The target is a SnoaL-like protein from Nonomuraea.

Target sequence: MTTRDLFDRQLAAIAGQDLEALLAQYHDDATVVRFDRVARGPAEIRELFTAYLSAKPQVDEIVSLQVTDDVIFYNAVMTIGGNRVTTYGTLVVRDGRVWRQTAAALPVT

Starting minibinder sequence: SEREIQMMLIEQLVFEALIMQGRVKEEDIDMLEEAIKKAGISDPEFLKRLIQIVKNAKKNVRESVKDEKEREEYLRNLDRFQKFLEELLREAQ

The two are predicted to dock like this:
Amino acid sequence: MTTRDLFDRQLAAIAGQDLEALLAQYHDDATVVRFDRVARGPAEIRELFTAYLSAKPQVDEIVSLQVTDDVIFYNAVMTIGGNRVTTYGTLVVRDGRVWRQTAAALPVT
Amino acid sequence: SEREIQMMLIEQLVFEALIMQGRVKEEDIDMLEEAIKKAGISDPEFLKRLIQIVKNAKKNVRESVKDEKEREEYLRNLDRFQKFLEELLREAQ
Repeated sequence: MTTRDLFDRQLAAIAGQDLEALLAQYHDDATVVRFDRVARGPAEIRELFTAYLSAKPQVDEIVSLQVTDDVIFYNAVMTIGGNRVTTYGTLVVRDGRVWRQTAAALPVT
Repeated sequence: SEREIQMMLIEQLVFEALIMQGRVKEEDIDMLEEAIKKAGISDPEFLKRLIQIVKNAKKNVRESVKDEKEREEYLRNLDRFQKFLEELLREAQ
């Protein structure tokens, strides 16, 4: 399982609205950091992604993708909750799972 | 400019709260209204963008919240926030 394969699995889980597949990709002590929210550990990350998937996120275009052995940086255009947004994120991978993640979305005007 | 950055942060805060995190309880709306009041937002086109985010949040609540009582409560809270923004828009025009 490569770091790129993990990114592709993230995309597939989002497209399939598959909460459990998405959560399975996260390290037990993972932290996800967003603009004004920090989710630490499985319960908080489940809560975060439950809300996220309820907004029916849709990846419209992968604008940029940079992948190292253990880091993913992406820029994508998405539609989330009816809002077209430009998104940025970083995933740090440990033991084949996301260990640290940052993500932000800005509405496209 | 400092004003433009402040407006961008407010728009991002509203979007993250209402759309990304589903924060549509009364206290969430209180927090958002307070932030907007403190920032002194009066740009009509910006206020229209915020109102559209609220409308999208209402659509998401209607489509995704299964419990009728919770759904109705959340829609009331979002209606309150929309009216708050619409009043600011009227004052700005």

All structures and changes in binding described here are computational predictions, and none has been checked by experiment.

In round 1, what happens when the binder takes two replacements, glutamine 21 to lysine and asparagine 56 to histidine?

Result: The pair is predicted to weaken binding greatly, so the starting design remains the template, the best design so far and the base for each round. Binder Gln21, in helix 1, hydrogen-bonds to target Asp36 and rests against Arg37, while binder Asn56, in helix 3, hydrogen-bonds to target Asn83. The variant cannot be placed reliably, and either lost amide could be responsible.

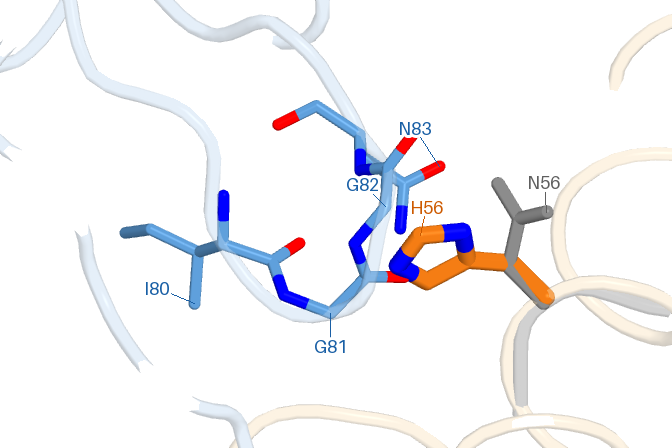
Asparagine 56 to histidine, overlaid on the template's pose near target Gly82 and Asn83, with the old side chain gray, the new one orange and target residues blue. Only one of the repeated predictions is pictured each time, with dashes for its possible hydrogen bonds; the discussion ignores those that don't recur across predictions.

Round 2 changes the binder's phenylalanine 15 to tryptophan. How does the larger ring fare?

Result: It ranks far lower and is dropped. Phe15 reaches from helix 1 to the target's strands, lying against Asn83, Val85 and Ala105. With tryptophan the binding position becomes uncertain, suggesting that this site has little room for a double ring.

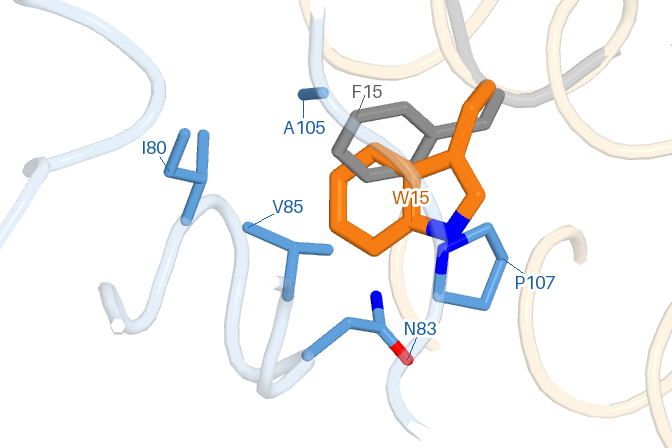
Phenylalanine 15 to tryptophan, with target Asn83, Val85 and Ala105.

What does glutamate 16 to aspartate, in the binder's helix 1, do in round 3?

Result: The predicted effect is strongly negative, and the template stands. Glu16 forms a salt bridge with target Arg34 and touches Phe35. The variant yields no dependable complex. Aspartate keeps the charge but is a carbon shorter, and in this sequence it may fall short of the arginine.

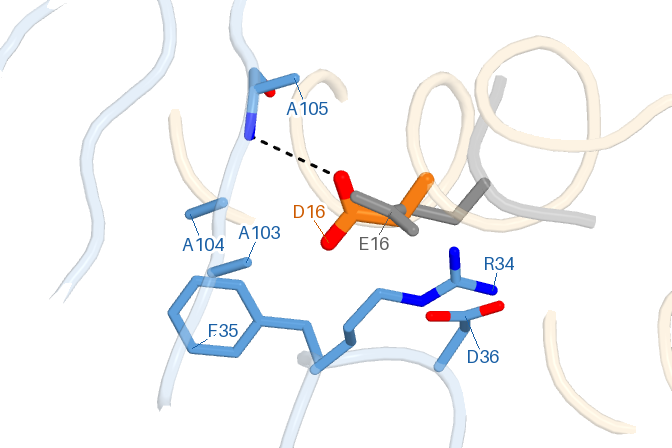
Glutamate 16 to aspartate, with target Arg34, Phe35 and Asp36.

Round 4 pairs alanine 17 to lysine with methionine 20 to leucine, both in the binder's helix 1. What follows?

Result: The pair is expected to enhance affinity, and both replacements enter the template. Position 17 has no consistent target contact before or after. Met20 lies against target Tyr52 and Ile80, whereas Leu20 meets Arg34 and Ile80.

Elsewhere, binder Glu16 leaves target Arg34 and Phe35 for Asp36, binder Leu9 loses Phe35, and binder Ser64 gains target Ser54. The helix seems to settle differently, though neither replacement can be credited alone.

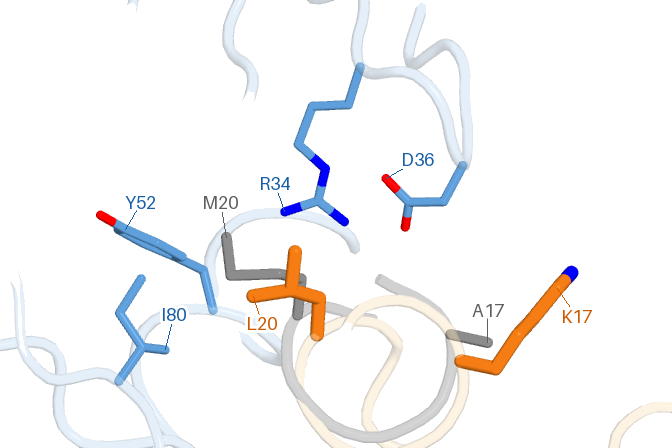
Methionine 20 to leucine and alanine 17 to lysine, with target Arg34, Asp36, Tyr52 and Ile80.

How does the binder respond in round 5 to arginine 49 to aspartate?

Result: This variant scores far below the template and is set aside. Arg49, in helix 3, leans on Thr109 at the end of the target chain. Aspartate is much shorter and oppositely charged, and no convincing bound arrangement emerges. Lost reach or reversed charge could each matter.

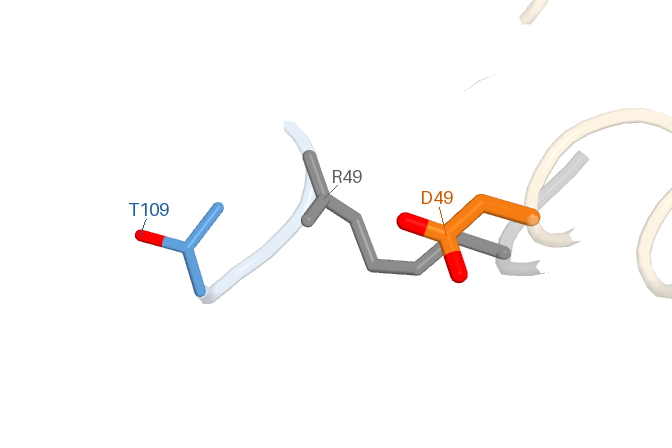
Arginine 49 to aspartate, with target Thr109.

Round 6 brings glutamine 12 to phenylalanine in the binder's helix 1 and asparagine 60 to isoleucine in helix 3. Where does this design rank?

Result: It ranks much lower, and neither replacement is kept. Gln12 hydrogen-bonds to the backbone of target Ala105 and touches Leu106. Phe12 cannot make that bond, but meets Phe35, Ala105 and Leu106. Ile60 keeps the asparagine's contact with target Ala55 and adds Gly81.

Meanwhile, binder Leu20, Asn56 and Ser64 lose their packing with target Ile80, Asn83 and Ser54, respectively. The new hydrophobic groups may make local contacts at the expense of the wider fit.

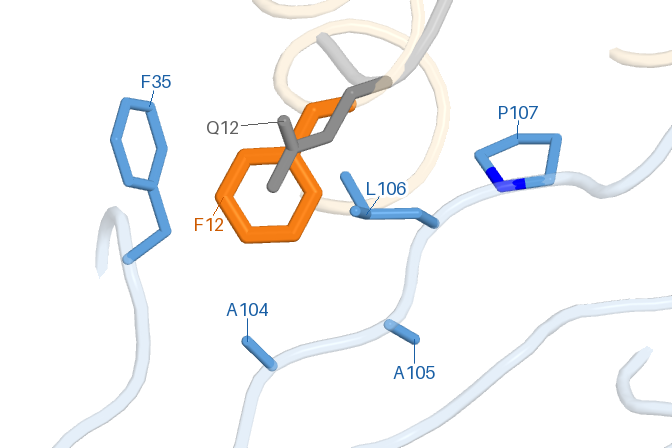
Glutamine 12 to phenylalanine, with target Phe35, Ala105 and Leu106.

What comes of the binder's glutamate 16 to histidine in round 7?

Result: Histidine is expected to reduce affinity sharply and is not adopted. In this template Glu16 sits against target Asp36, bringing two negative charges together. Removing one might seem helpful, yet the variant finds no well-defined position. The ring may fit poorly beside this loop.

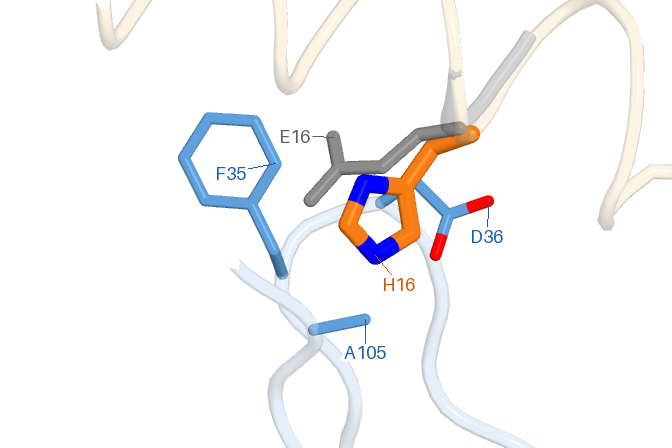
Glutamate 16 to histidine, with target Phe35 and Asp36.

Round 8 makes three replacements in the binder's helix 1: glutamine 6 to glutamate, glutamine 12 to methionine and glutamate 16 to aspartate. What is their joint effect?

Result: The predicted effect is positive, and all three are carried forward. Position 6 stays clear of the target. Met12 gives up the hydrogen bond to target Ala105 and lies against Phe35 and Leu106, nonpolar partners that suit its flexible chain. Asp16 touches target Phe35 and Asp36 and hydrogen-bonds to the Asp36 backbone.

Binder Leu9 and Leu13 also gain Phe35, and Ile19 gains target Asn83, while Leu20 loses target Arg34. The same aspartate ranks far lower in round 3, so its value seems to depend on its neighbours. Here the Arg34 salt bridge is already gone, perhaps leaving less to lose.

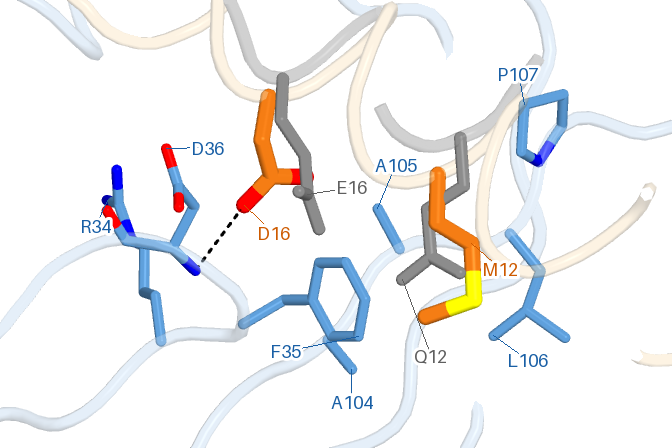
Glutamine 12 to methionine and glutamate 16 to aspartate, with target Phe35, Asp36 and Leu106.

In round 9, how do glutamate 11 to arginine and lysine 17 to isoleucine affect the binder's helix 1?

Result: Together they are predicted to weaken binding severely, and both are discarded. Glu11 rests on target Pro107, and Lys17 by now forms a salt bridge with target Asp36. Isoleucine cannot pair with that acid, a plausible cost, but the variant's placement is unreliable and the charge reversal at position 11 may also contribute.

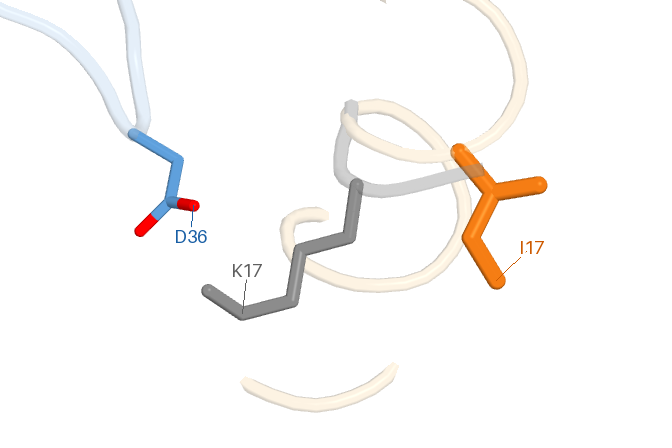
Lysine 17 to isoleucine, overlaid on the template's pose beside target Asp36.

Round 10 combines glutamine 21 to lysine, aspartate 30 to glutamate and lysine 59 to glutamate in the binder. What difference do they make?

Result: Predicted affinity is about the same, and the template is retained. Gln21 only grazes target Asp36, Arg37 and Ala51, and Lys21 brushes the last two. Positions 30 and 59, in helices 2 and 3, have no lasting target contact either way. Binder Asp16 loses its bond to the target backbone and Ile19 loses target Asn83, without an evident net penalty. Lys21, also part of round 1, is tolerated in this setting.

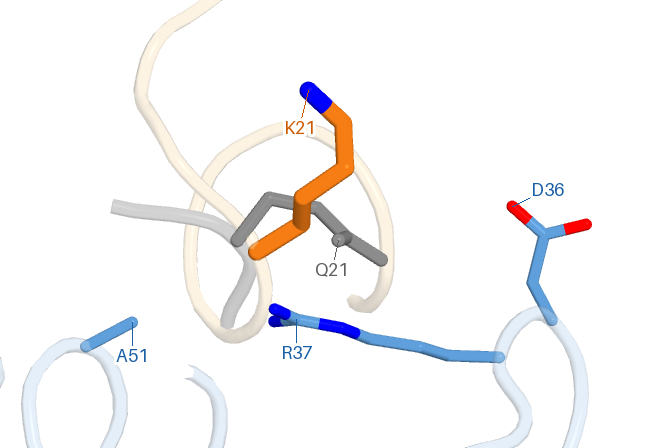
Glutamine 21 to lysine, with target Asp36, Arg37 and Ala51.

What is the effect of leucine 18 to valine, in the binder's helix 1, in round 11?

Result: Valine scores below the template, so leucine stays. Neither residue holds a contact with the target, but binder Lys17 loses its packing against target Asp36 and binder Ile53 gains target Pro107. The effect is probably indirect, since valine is smaller and less suited to a helix.

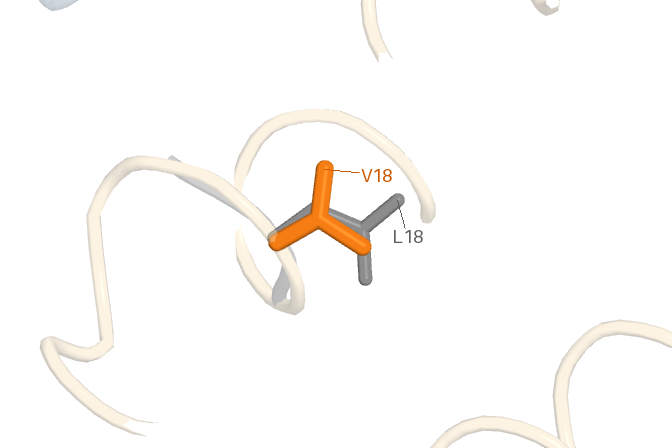
Leucine 18 to valine, with no target residue near enough to draw.

Round 12 changes the binder's phenylalanine 15 to leucine, arginine 49 to lysine and asparagine 56 to phenylalanine. How does the trio compare?

Result: It ranks far lower and goes no further. In the template, Phe15 covers target Ile80, Asn83, Val85 and Ala105, Arg49 touches Thr109, and Asn56 hydrogen-bonds to Asn83 and the Gly82 backbone. Leucine offers less surface and phenylalanine cannot supply those bonds, but with no trustworthy model of the complex, the loss cannot be apportioned.

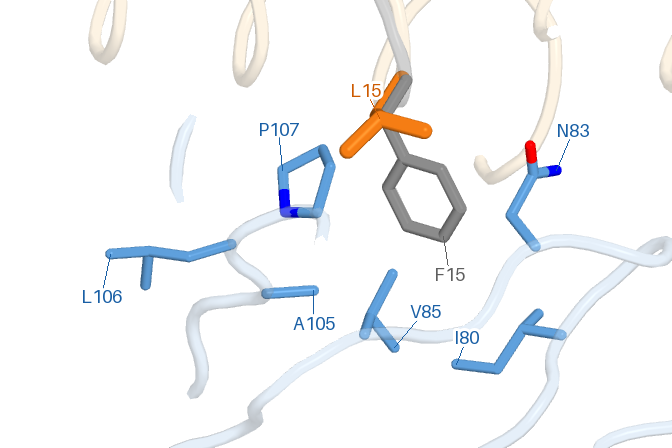
Phenylalanine 15 to leucine, overlaid on the template's pose among target Ile80, Asn83, Val85 and Ala105.

What happens in round 13 with the binder's arginine 49 to threonine?

Result: A large drop in affinity is expected, and arginine remains. The short threonine no longer reaches target Thr109. Farther away, binder Asp16 loses target Phe35 and its backbone bond and sits near the like charge of Asp36, whose backbone now bonds to binder Gln21. Binder Ile19 also loses target Asn83. Because a neutral residue fares badly too, the acid's charge alone is unlikely to explain round 5, and arginine's length or positive charge may matter.

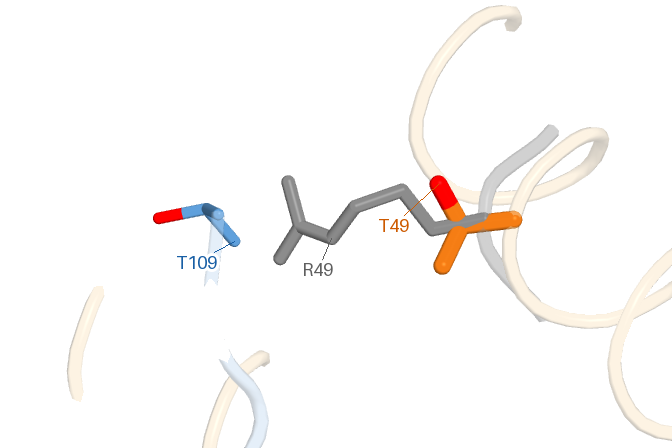
Arginine 49 to threonine, with target Thr109.

Round 14 changes isoleucine 51 to leucine in the binder's helix 3. How does it score?

Result: It scores about level with the template and is not taken up. Neither side chain engages the target, and exchanging similar hydrophobic residues here appears to leave the interface undisturbed.

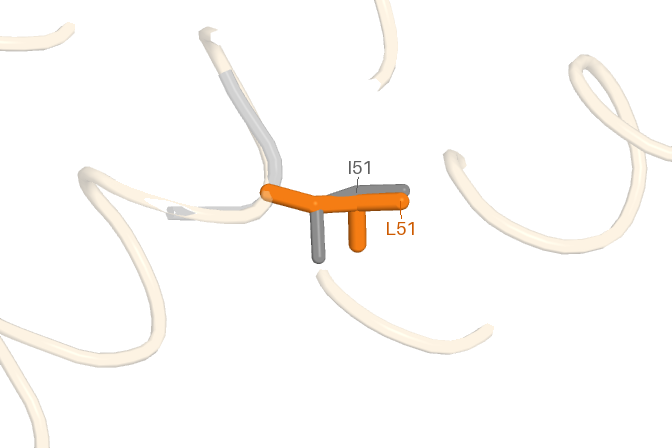
Isoleucine 51 to leucine, with no target residue within drawing range.

In round 15, what do aspartate 16 to glutamate, isoleucine 19 to phenylalanine and asparagine 56 to glutamate do to the binder?

Result: The predicted effect is heavily negative, leaving the template unchanged. Asp16 fits against the target's Phe35 and Asp36, Ile19 against Ile80 and Asn83, and Asn56 bonds to Gly82 and Asn83. The variant has no credible docked position. Extra length at 16, bulk at 19 or loss of the hydrogen-bond donor at 56 could each be involved.

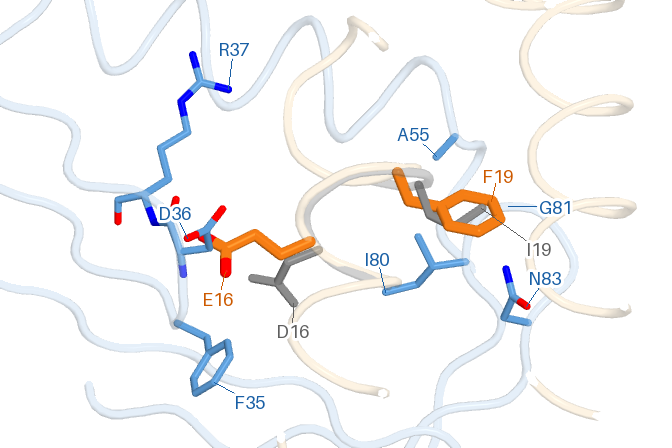
Aspartate 16 to glutamate and isoleucine 19 to phenylalanine, overlaid on the template's pose near target Phe35, Asp36, Ile80 and Asn83.

How does leucine 13 to phenylalanine, in the binder's helix 1, fare in round 16?

Result: It is predicted to weaken binding and is left out. Both side chains touch target Phe35 and Asp36, so the ring finds no new partner, while binder Ile19 loses target Asn83. The added bulk may nudge the helix out of its seat.

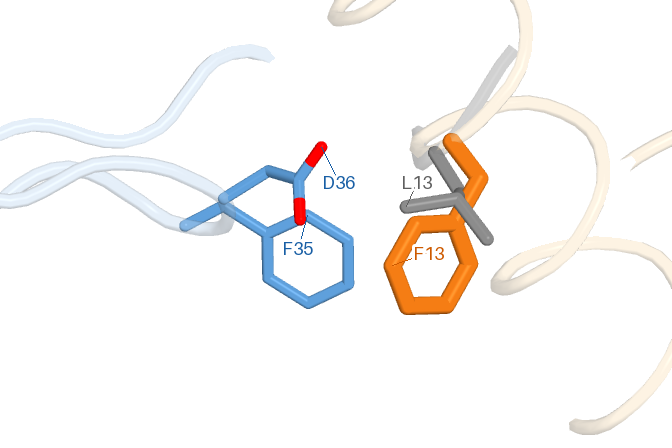
Leucine 13 to phenylalanine, with target Phe35 and Asp36.

Round 17 changes the binder's isoleucine 19 to leucine. What does the different branching do?

Result: Leucine ranks lower, and isoleucine is kept. Leu19 still touches target Asn83 but misses Ile80. Binder Asn56 loses its bond to target Gly82, and Asp16 and Gln21 rearrange around target Asp36 as in round 13. The two residues are the same size, so shape appears to govern the fit against Ile80.

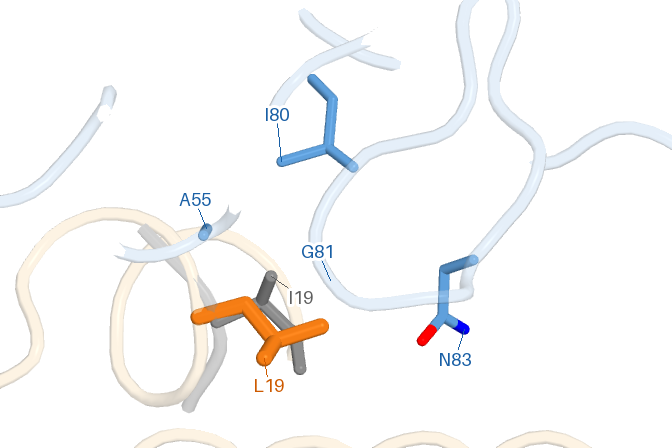
Isoleucine 19 to leucine, with target Ile80 and Asn83.

What does round 18 show for lysine 25 to aspartate, in the binder loop after helix 1?

Result: The replacement is predicted to strengthen binding and joins the template. Neither residue makes a sustained target contact, so the contacts do not explain the gain. An effect on loop shape or overall charge is possible.

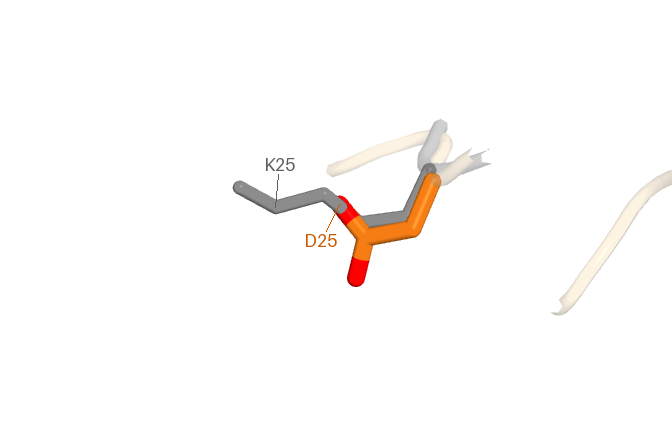
Lysine 25 to aspartate, with no target residue close enough to show.

In round 19, what follows from glutamate 63 to tryptophan in the binder's helix 3?

Result: Tryptophan is expected to reduce affinity and is not retained. Glu63 only skims target Lys56, whereas Trp63 lies against Ser54 and Lys56 and hydrogen-bonds to the Ser54 backbone. Binder Gln21 gains bonds to target Asp36, but binder Asp16 sits near that residue's like charge. Binder Met8, Leu13 and Phe15 lose target Leu106, Phe35 and Pro107, respectively. The new grip at the edge seems to cost helix 1 some of its central packing.

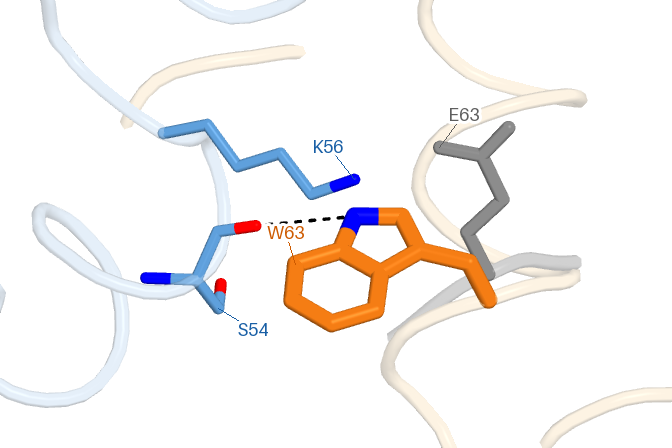
Glutamate 63 to tryptophan, with target Ser54 and Lys56.

The best design overall comes from round 18. It ranks far higher than the start, has a confidently predicted interface, and carries Glu6, Met12, Asp16, Lys17, Leu20 and Asp25.

Final sequence: SEREIEMMLIEMLVFDKLILQGRVDEEDIDMLEEAIKKAGISDPEFLKRLIQIVKNAKKNVRESVKDEKEREEYLRNLDRFQKFLEELLREAQ

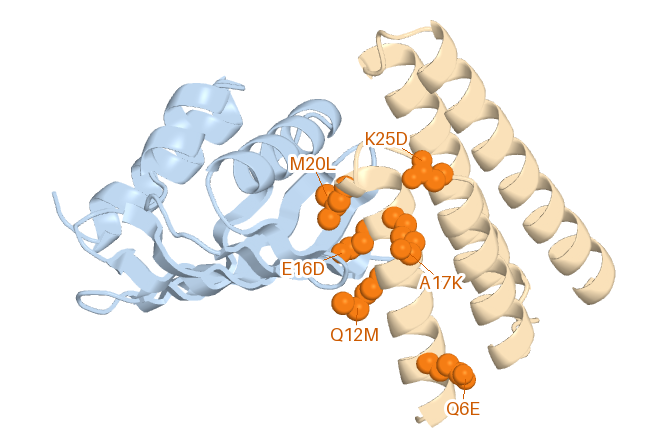
The whole final complex, with the target pale blue, the binder pale orange and side chains that differ from the start as orange spheres.

For this target, the predictions favor a closely fitted, largely hydrophobic face on the binder's helix 1. Phe15 covers target Ile80, Asn83, Val85, Ala105 and Pro107, with binder Ile19 on Ile80 and Leu20 on target Tyr52. Aliphatic chains at binder positions 8, 9, 12 and 13 pack around target Phe35 and Leu106. Target Asp36 is met by a short acid at binder position 16, bonded to its backbone, and a lysine at 17, paired with its charge, though both arrive alongside other replacements.

In helix 3, the predictions favor the long Arg49 against target Thr109 and a small amide at 56 for target Gly82 and Asn83, although position 56 is never varied alone. Away from the interface, they prefer leucine at binder position 18 and aspartate at 25. They disfavor larger rings at binder positions 13, 15 and 63, histidine at 16, leucine at 19 and short side chains at 49, and they give little reward for new contacts that come with a loss of packing elsewhere.